The starting design is a nanobody that sits across two neighbouring parts of its target, a bacterial SnoaL-like domain-containing protein. All structures and binding effects described here come from computation, not from experiment.

Target sequence: MEFPLSPTADVTHPVRMQLEAYNAKDIDGFMRWWADDCLYFAFPDTLLAQGAEAIRERHVERFREPDLEGRLLHRLSVGNMVIDHETVRRTFPEGVGEVDVVCIYEIENGRIAKAWFKLGEKRLLER

Starting nanobody: QVQLQESGGGLVQPGGSLRLSCAASGFNIDLYWMSWVRQAPGEGREWVSSIYGYEFGPYYADSVKGRFTIARDNVKNTLYLLMDSLKSDDTAVYYCARGNPRRVKTSWGQGTQVTVSS

Here is the predicted structure of the unmutated complex.
Amino acid sequence: MEFPLSPTADVTHPVRMQLEAYNAKDIDGFMRWWADDCLYFAFPDTLLAQGAEAIRERHVERFREPDLEGRLLHRLSVGNMVIDHETVRRTFPEGVGEVDVVCIYEIENGRIAKAWFKLGEKRLLER
Amino acid sequence: QVQLQESGGGLVQPGGSLRLSCAASGFNIDLYWMSWVRQAPGEGREWVSSIYGYEFGPYYADSVKGRFTIARDNVKNTLYLLMDSLKSDDTAVYYCARGNPRRVKTSWGQGTQVTVSS
Repeated sequence: MEFPLSPTADVTHPVRMQLEAYNAKDIDGFMRWWADDCLYFAFPDTLLAQGAEAIRERHVERFREPDLEGRLLHRLSVGNMVIDHETVRRTFPEGVGEVDVVCIYEIENGRIAKAWFKLGEKRLLER
Repeated sequence: QVQLQESGGGLVQPGGSLRLSCAASGFNIDLYWMSWVRQAPGEGREWVSSIYGYEFGPYYADSVKGRFTIARDNVKNTLYLLMDSLKSDDTAVYYCARGNPRRVKTSWGQGTQVTVSS
């Protein structure tokens, strides 16, 4: 039995780069990592956005939040799937808060082809 | 162009119910924080309730929790506020707002008057 000489691609790379761009509020850098025909779901099966333009539209206003931050807690991958557990800071009507999120990404051709998100309960930060 | 038009206000007895509507045009209500805010005579604006797409909310001010329900109809692009167990303290002009009410940049409707009186 012979092991492969080298892996051909890092499946987590698009997810790492889009999170970096998200935290930099760089909409163009963020969108580079999404496929043109990507699908964006609330877990398990609610389609929230279809195609790169809809994904961009969804994030333009979000990237204007001064306190926006996605903080990675855990990442794993199996085949072409990447799963992130993040804490995301958002501006809620009551104040700045956080929510834990399970982010599931299907990677094709070095880009995110499908994504699913499951949000936990919000926690308001002091002040 | 962004437009918000509230309706459904009126005079109601204490303990009564009303349904407010906010017809939105020029944008998809699923992509923004959508809020109800009220202003009683001589008072500042008070946040009532908010919802953000399928991700966040509904959220309510303590003063209305359990009595008011925010809802959406995405086909009609319309936001609702279902008000039950109304009290005299609920008397106010009710505004529909696009945007997070903590931020200065919000779009507002013209408001609808709710009067709770014996």

Residues are numbered sequentially along each chain, not by an antibody scheme. Binder residues from all three CDRs gather around the target's strand and loop at R90 to G95. Binder L31, Y32, E55, R103 and K105 meet a target helix carrying E57, R58, E61 and R64. Each candidate is made from, and compared with, the best design so far, called the baseline.

What does R103I do in CDR3, where the binder's arginine rests against target R64?

Result: Predicted affinity is higher, and R103I enters the baseline. The isoleucine contacts target E65 and T91. Binder Y32 gains a hydrogen bond to target E57, and binder R102 gains one to the backbone of target P93. Removing a positive charge beside R64 and adding compact nonpolar surface probably both help.

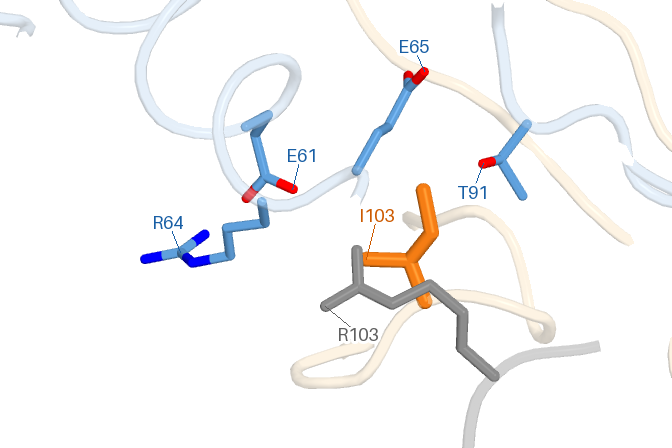
R103I is shown with the old side chain in gray, the new one in orange, and target E61, R64, E65 and T91 in blue. Only one of the repeated predictions is pictured each time, with dashes for its possible hydrogen bonds; the discussion ignores those that don't recur across predictions.

Binder Y59, in CDR2, lies against target F92, P93, E94 and K122. How does Y59H fare?

Result: Predicted affinity is about the same, so the baseline keeps tyrosine. Histidine holds the same neighbours and adds hydrogen bonds to E94 and K122. These may only repay the cost of taking polar groups out of water.

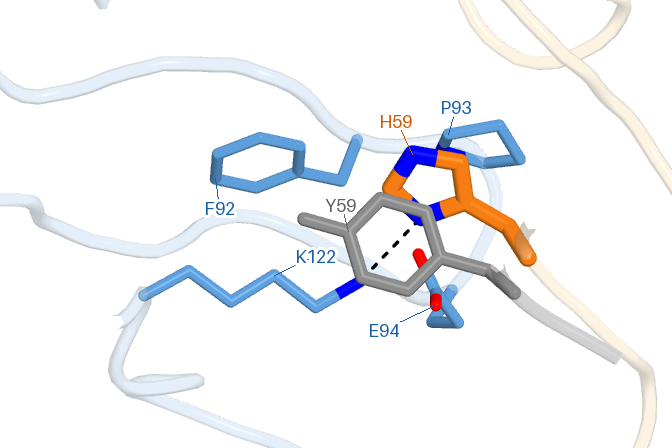
Y59H is shown beside target F92, P93, E94 and K122.

Binder N100, in CDR3, hydrogen-bonds to the backbone of target T91 and touches P93. What follows from N100D?

Result: Predicted affinity is far lower, and the edit is dropped. The nanobody can no longer be placed reliably. Aspartate has nearly the shape of asparagine but cannot donate a hydrogen bond from its side chain, which may be what the target backbone needs.

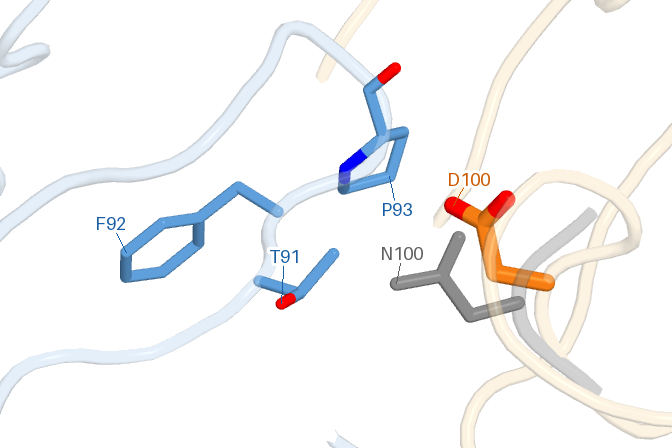
N100D is laid onto the baseline pose near target T91, F92 and P93.

What happens with L31D in CDR1, where the binder's leucine only grazes target L48 and R58?

Result: This candidate has much lower predicted affinity and no dependable binding position, so leucine stays. Although R58 offers an opposite charge, nearby target E57 may repel the aspartate, and nonpolar surface is lost too.

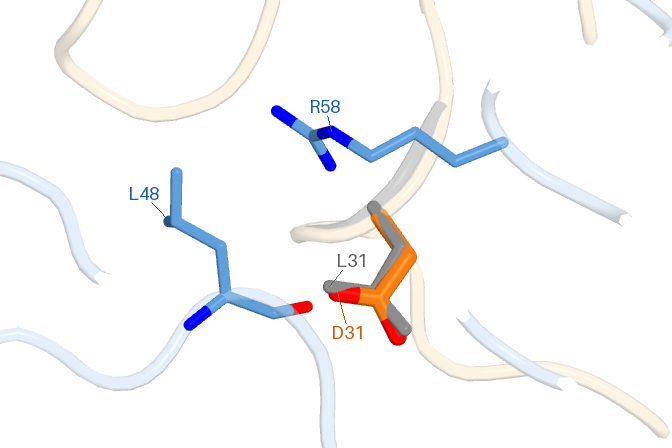
L31D is laid onto the baseline pose near target L48 and R58.

Binder I103 contacts target E65 and T91. How does I103K compare?

Result: Predicted affinity is lower, and isoleucine remains. Lysine just brushes target R64 and E65. Binder D30 gains a salt bridge to target R58, but binder Y32 loses its hydrogen bond to target E57. With both lysine and arginine behind isoleucine, a long cationic side chain seems ill suited here.

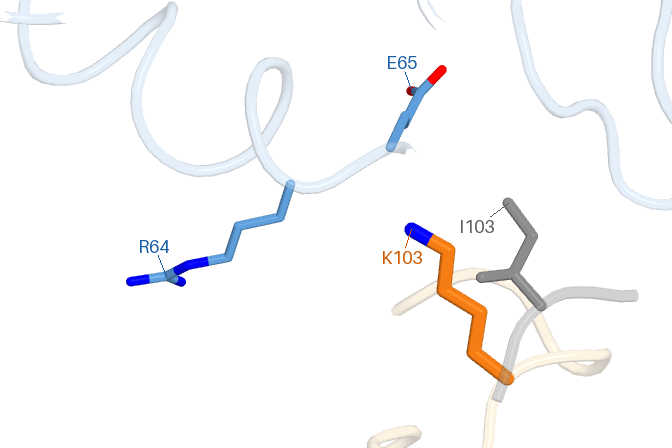
I103K is shown near target R64 and E65, with the old binder laid onto the new pose.

Binder W33, in CDR1, presses against target F92 and P93. What is the effect of W33Y?

Result: Predicted affinity is far lower, the binding arrangement becomes uncertain, and the baseline stands. Tyrosine is aromatic too, but its smaller ring probably covers less of this nonpolar patch.

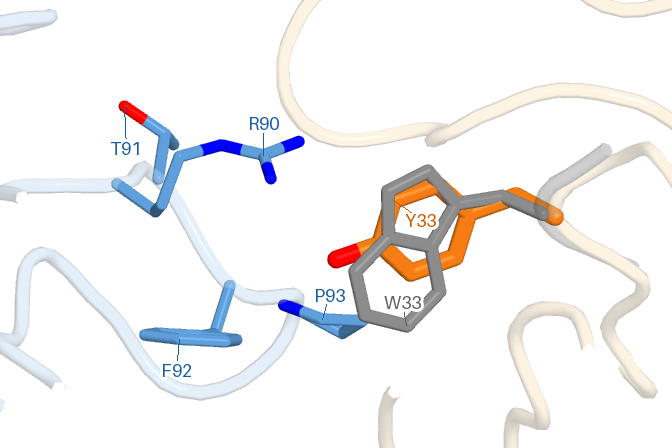
W33Y is shown with target R90, T91, F92 and P93.

Binder R102, in CDR3, runs along target T91, P93, E94 and G95, hydrogen-bonding to the backbone of P93 and E94. What does R102L do?

Result: The candidate is set aside with lower predicted affinity. Leucine keeps only the T91 contact. The likely cost is the loss of arginine's reach and its hydrogen bonds to the loop.

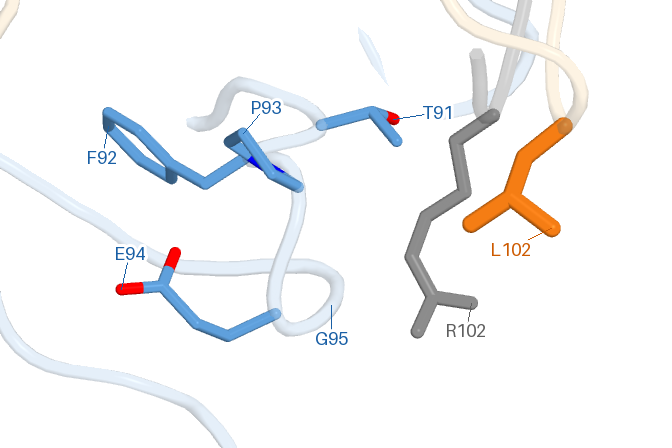
R102L is shown along target T91 to G95.

How does Y32K fare in CDR1, where the binder's tyrosine hydrogen-bonds to target E57?

Result: Predicted affinity is much lower, with no trustworthy placement on the target, and tyrosine is kept. Lysine would seem to complement glutamate, so the outcome suggests that the ring's shape and its positioned hydroxyl matter more than charge.

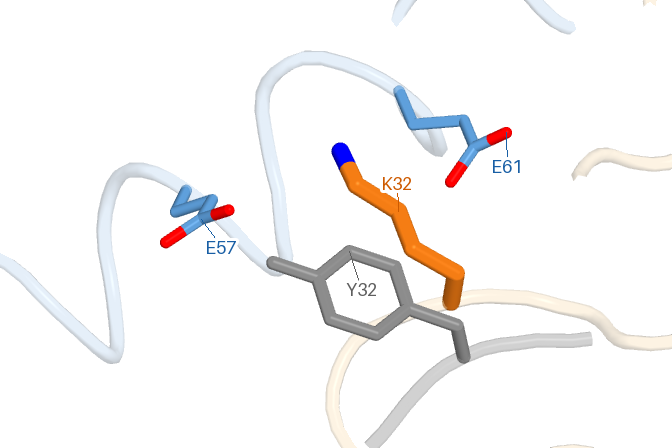
Y32K is shown next to target E57 and E61.

What about W33I, which replaces the binder tryptophan lying on target F92 and P93?

Result: Predicted affinity is far lower, and W33 stays. No reliable complex emerges. Since neither isoleucine nor tyrosine substitutes, the site probably needs the broad, flat indole, beyond simply a hydrophobic or aromatic group.

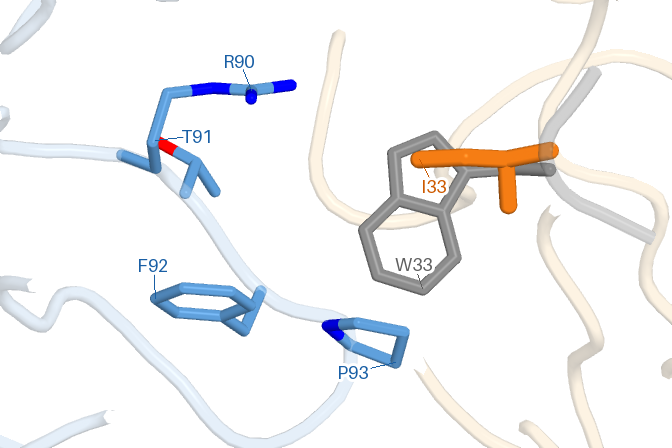
W33I is shown with target R90, T91, F92 and P93.

Binder Y59 touches target F92 to E94 and K122, while binder N100 bonds to the backbone of target T91. What comes of Y59H + N100W?

Result: The pair gives far lower predicted affinity and no settled pose, so neither edit is kept. Y59H alone is neutral, which points to N100W, though that edit is not tested alone. Tryptophan may be too bulky to fit where the small amide bonds.

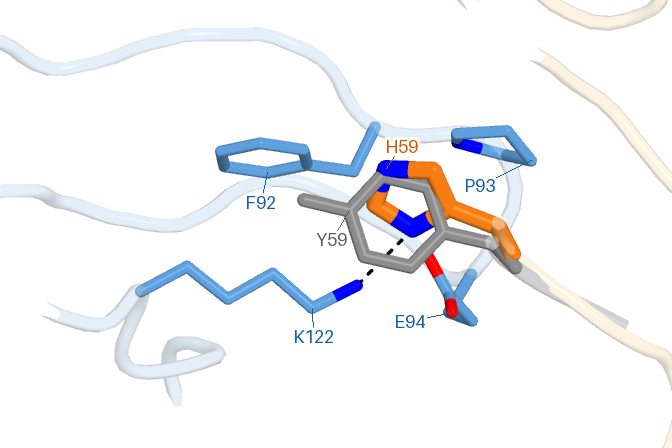
The Y59H edit of this pair is shown with target F92, P93, E94 and K122.

Binder V104, in CDR3, has no consistent contact with the target. What does V104P change?

Result: Predicted affinity is higher, and V104P joins the baseline. Proline makes only a glancing contact with target R64, and binder R102 loses its contact with target T91. The contacts do not explain the gain; proline may stiffen CDR3 in a useful shape.

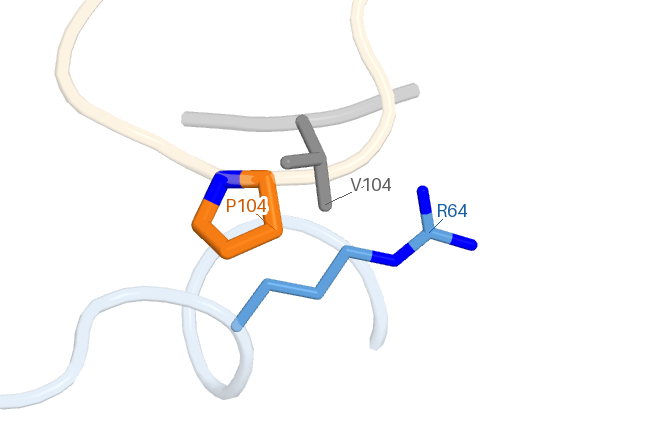
V104P is shown near target R64.

In this baseline, binder L31 lightly touches target L48, E57 and R58, and binder K105 lies against target R64. How does L31Y + K105P compare?

Result: Predicted affinity is higher, and both edits are carried forward. Y31 settles against target A54, E57 and R58, while P105 makes no lasting contact. Binder P101 and R102 regain contact with target P93 and T91, respectively. Better coverage of the helix, less repulsion from R64 or a stiffer loop could each contribute, and the credit cannot be divided.

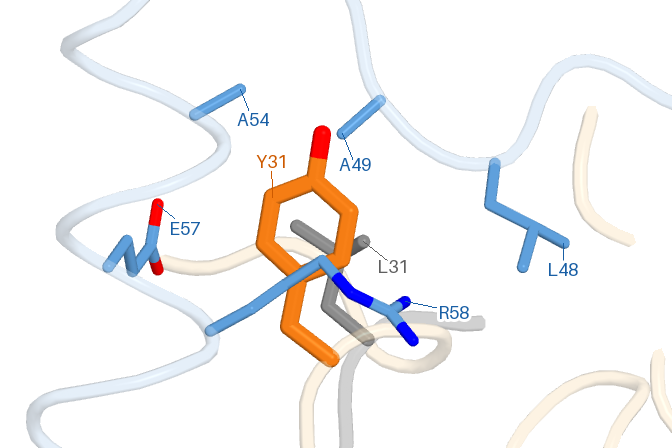
The L31Y edit of this pair is shown with target L48, A49, A54, E57 and R58.

Binder Y32 hydrogen-bonds to target E57 and touches E61, and binder Y59 still meets target F92 to E94 and K122. What does Y32R + Y59F bring?

Result: Predicted affinity is lower, so both tyrosines stay. Binder R32 and R98 form salt bridges to target E61, but the bond to E57 is gone. F59 keeps the tyrosine's neighbours. Given Y32K, position 32 is a plausible cause, although this candidate does not separate the edits.

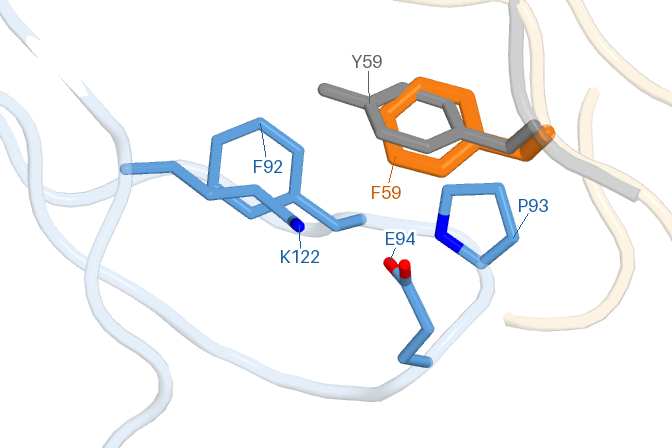
The Y59F edit of this pair is shown with target F92, P93, E94 and K122.

What is the effect of Y31N, where the binder's ring covers target A54, E57 and R58?

Result: The baseline holds, as predicted affinity is lower. Asparagine touches and hydrogen-bonds to R58 but leaves A54 and E57, and binder N100 loses contact with target P93. Broad contact with the helix appears to be worth more than the new bond.

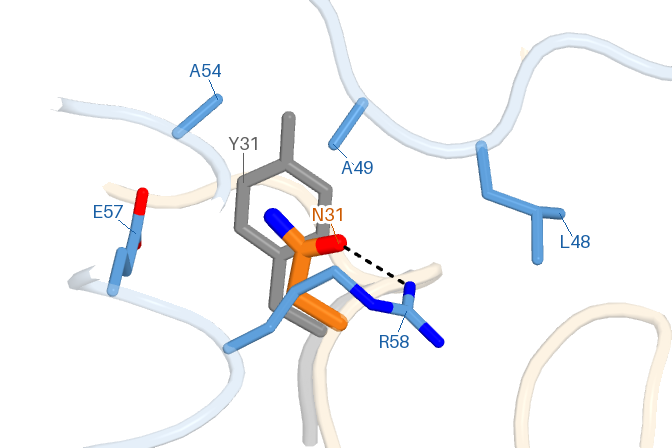
Y31N is shown with target L48, A49, A54, E57 and R58.

Binder E55, in CDR2, forms a salt bridge with target R58 and touches L119. What happens with E55R?

Result: Predicted affinity is far lower, and glutamate is retained. Arginine contacts target A42 and L119 and bonds to the backbone of F117, but the salt bridge disappears. Binder F56 loses target V99, and binder Y59 loses target F92 and K122. Reversing the charge beside R58 probably unsettles this whole part of CDR2.

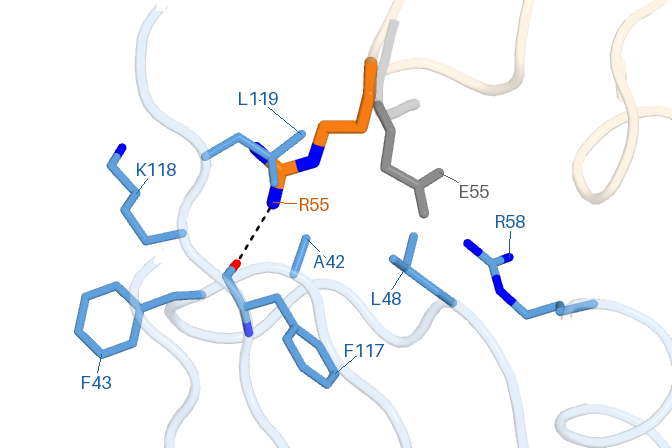
E55R is shown among target residues including A42, R58, F117 and L119.

Binder P101, in CDR3, rests on target P93. How does P101N fare?

Result: Predicted affinity is lower, and proline stays. Asparagine keeps the contact and adds a hydrogen bond to the P93 backbone, yet binder N100 and R102 lose packing against target P93 and E94, respectively. Proline's rigidity may serve to position its neighbours.

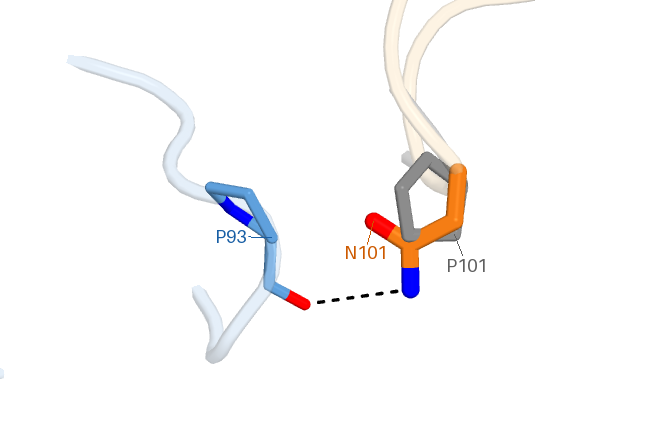
P101N is shown beside target P93.

The best design overall carries L31Y + R103I + V104P + K105P. Its predicted affinity is far higher than that of the start, and its interface is modelled with confidence.

Final nanobody: QVQLQESGGGLVQPGGSLRLSCAASGFNIDYYWMSWVRQAPGEGREWVSSIYGYEFGPYYADSVKGRFTIARDNVKNTLYLLMDSLKSDDTAVYYCARGNPRIPPTSWGQGTQVTVSS

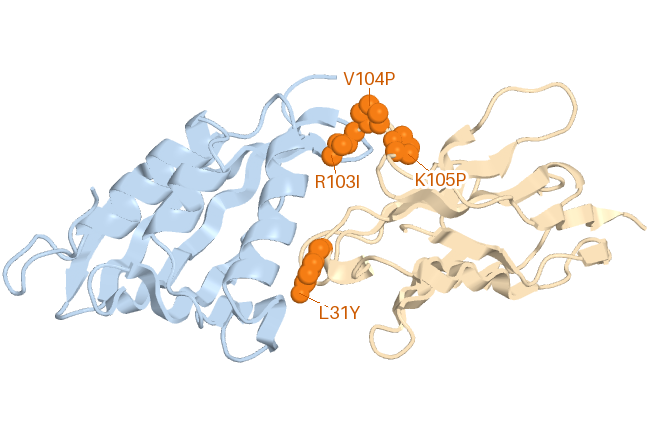
The final complex is shown with the target in pale blue, the binder in pale orange, and side chains that differ from the start as orange spheres.

The predictions favor a binder that grips both the target's T91 to G95 stretch and the nearby helix. On the first, they favor binder W33 as a broad ring over target F92 and P93, with binder N100 and R102 hydrogen-bonding to the target backbone and a rigid P101 between them. Binder position 59 accepts tyrosine or histidine. Binder Y54 and F56 add aromatic contacts on the target's strands, but no candidate tests them.

Along the helix, the predictions favor tyrosines at binder positions 31 and 32, an acidic residue at 55 to pair with target R58, and a nonpolar isoleucine at 103. Proline is favored at binder position 104, while proline at 105 is supported only together with Y31. They argue against positive charge at binder positions 32, 55 and 103, aspartate at 31 or 100, and smaller side chains at 33. Here, a new hydrogen bond or salt bridge is not enough to raise predicted affinity when it comes at the cost of existing contacts.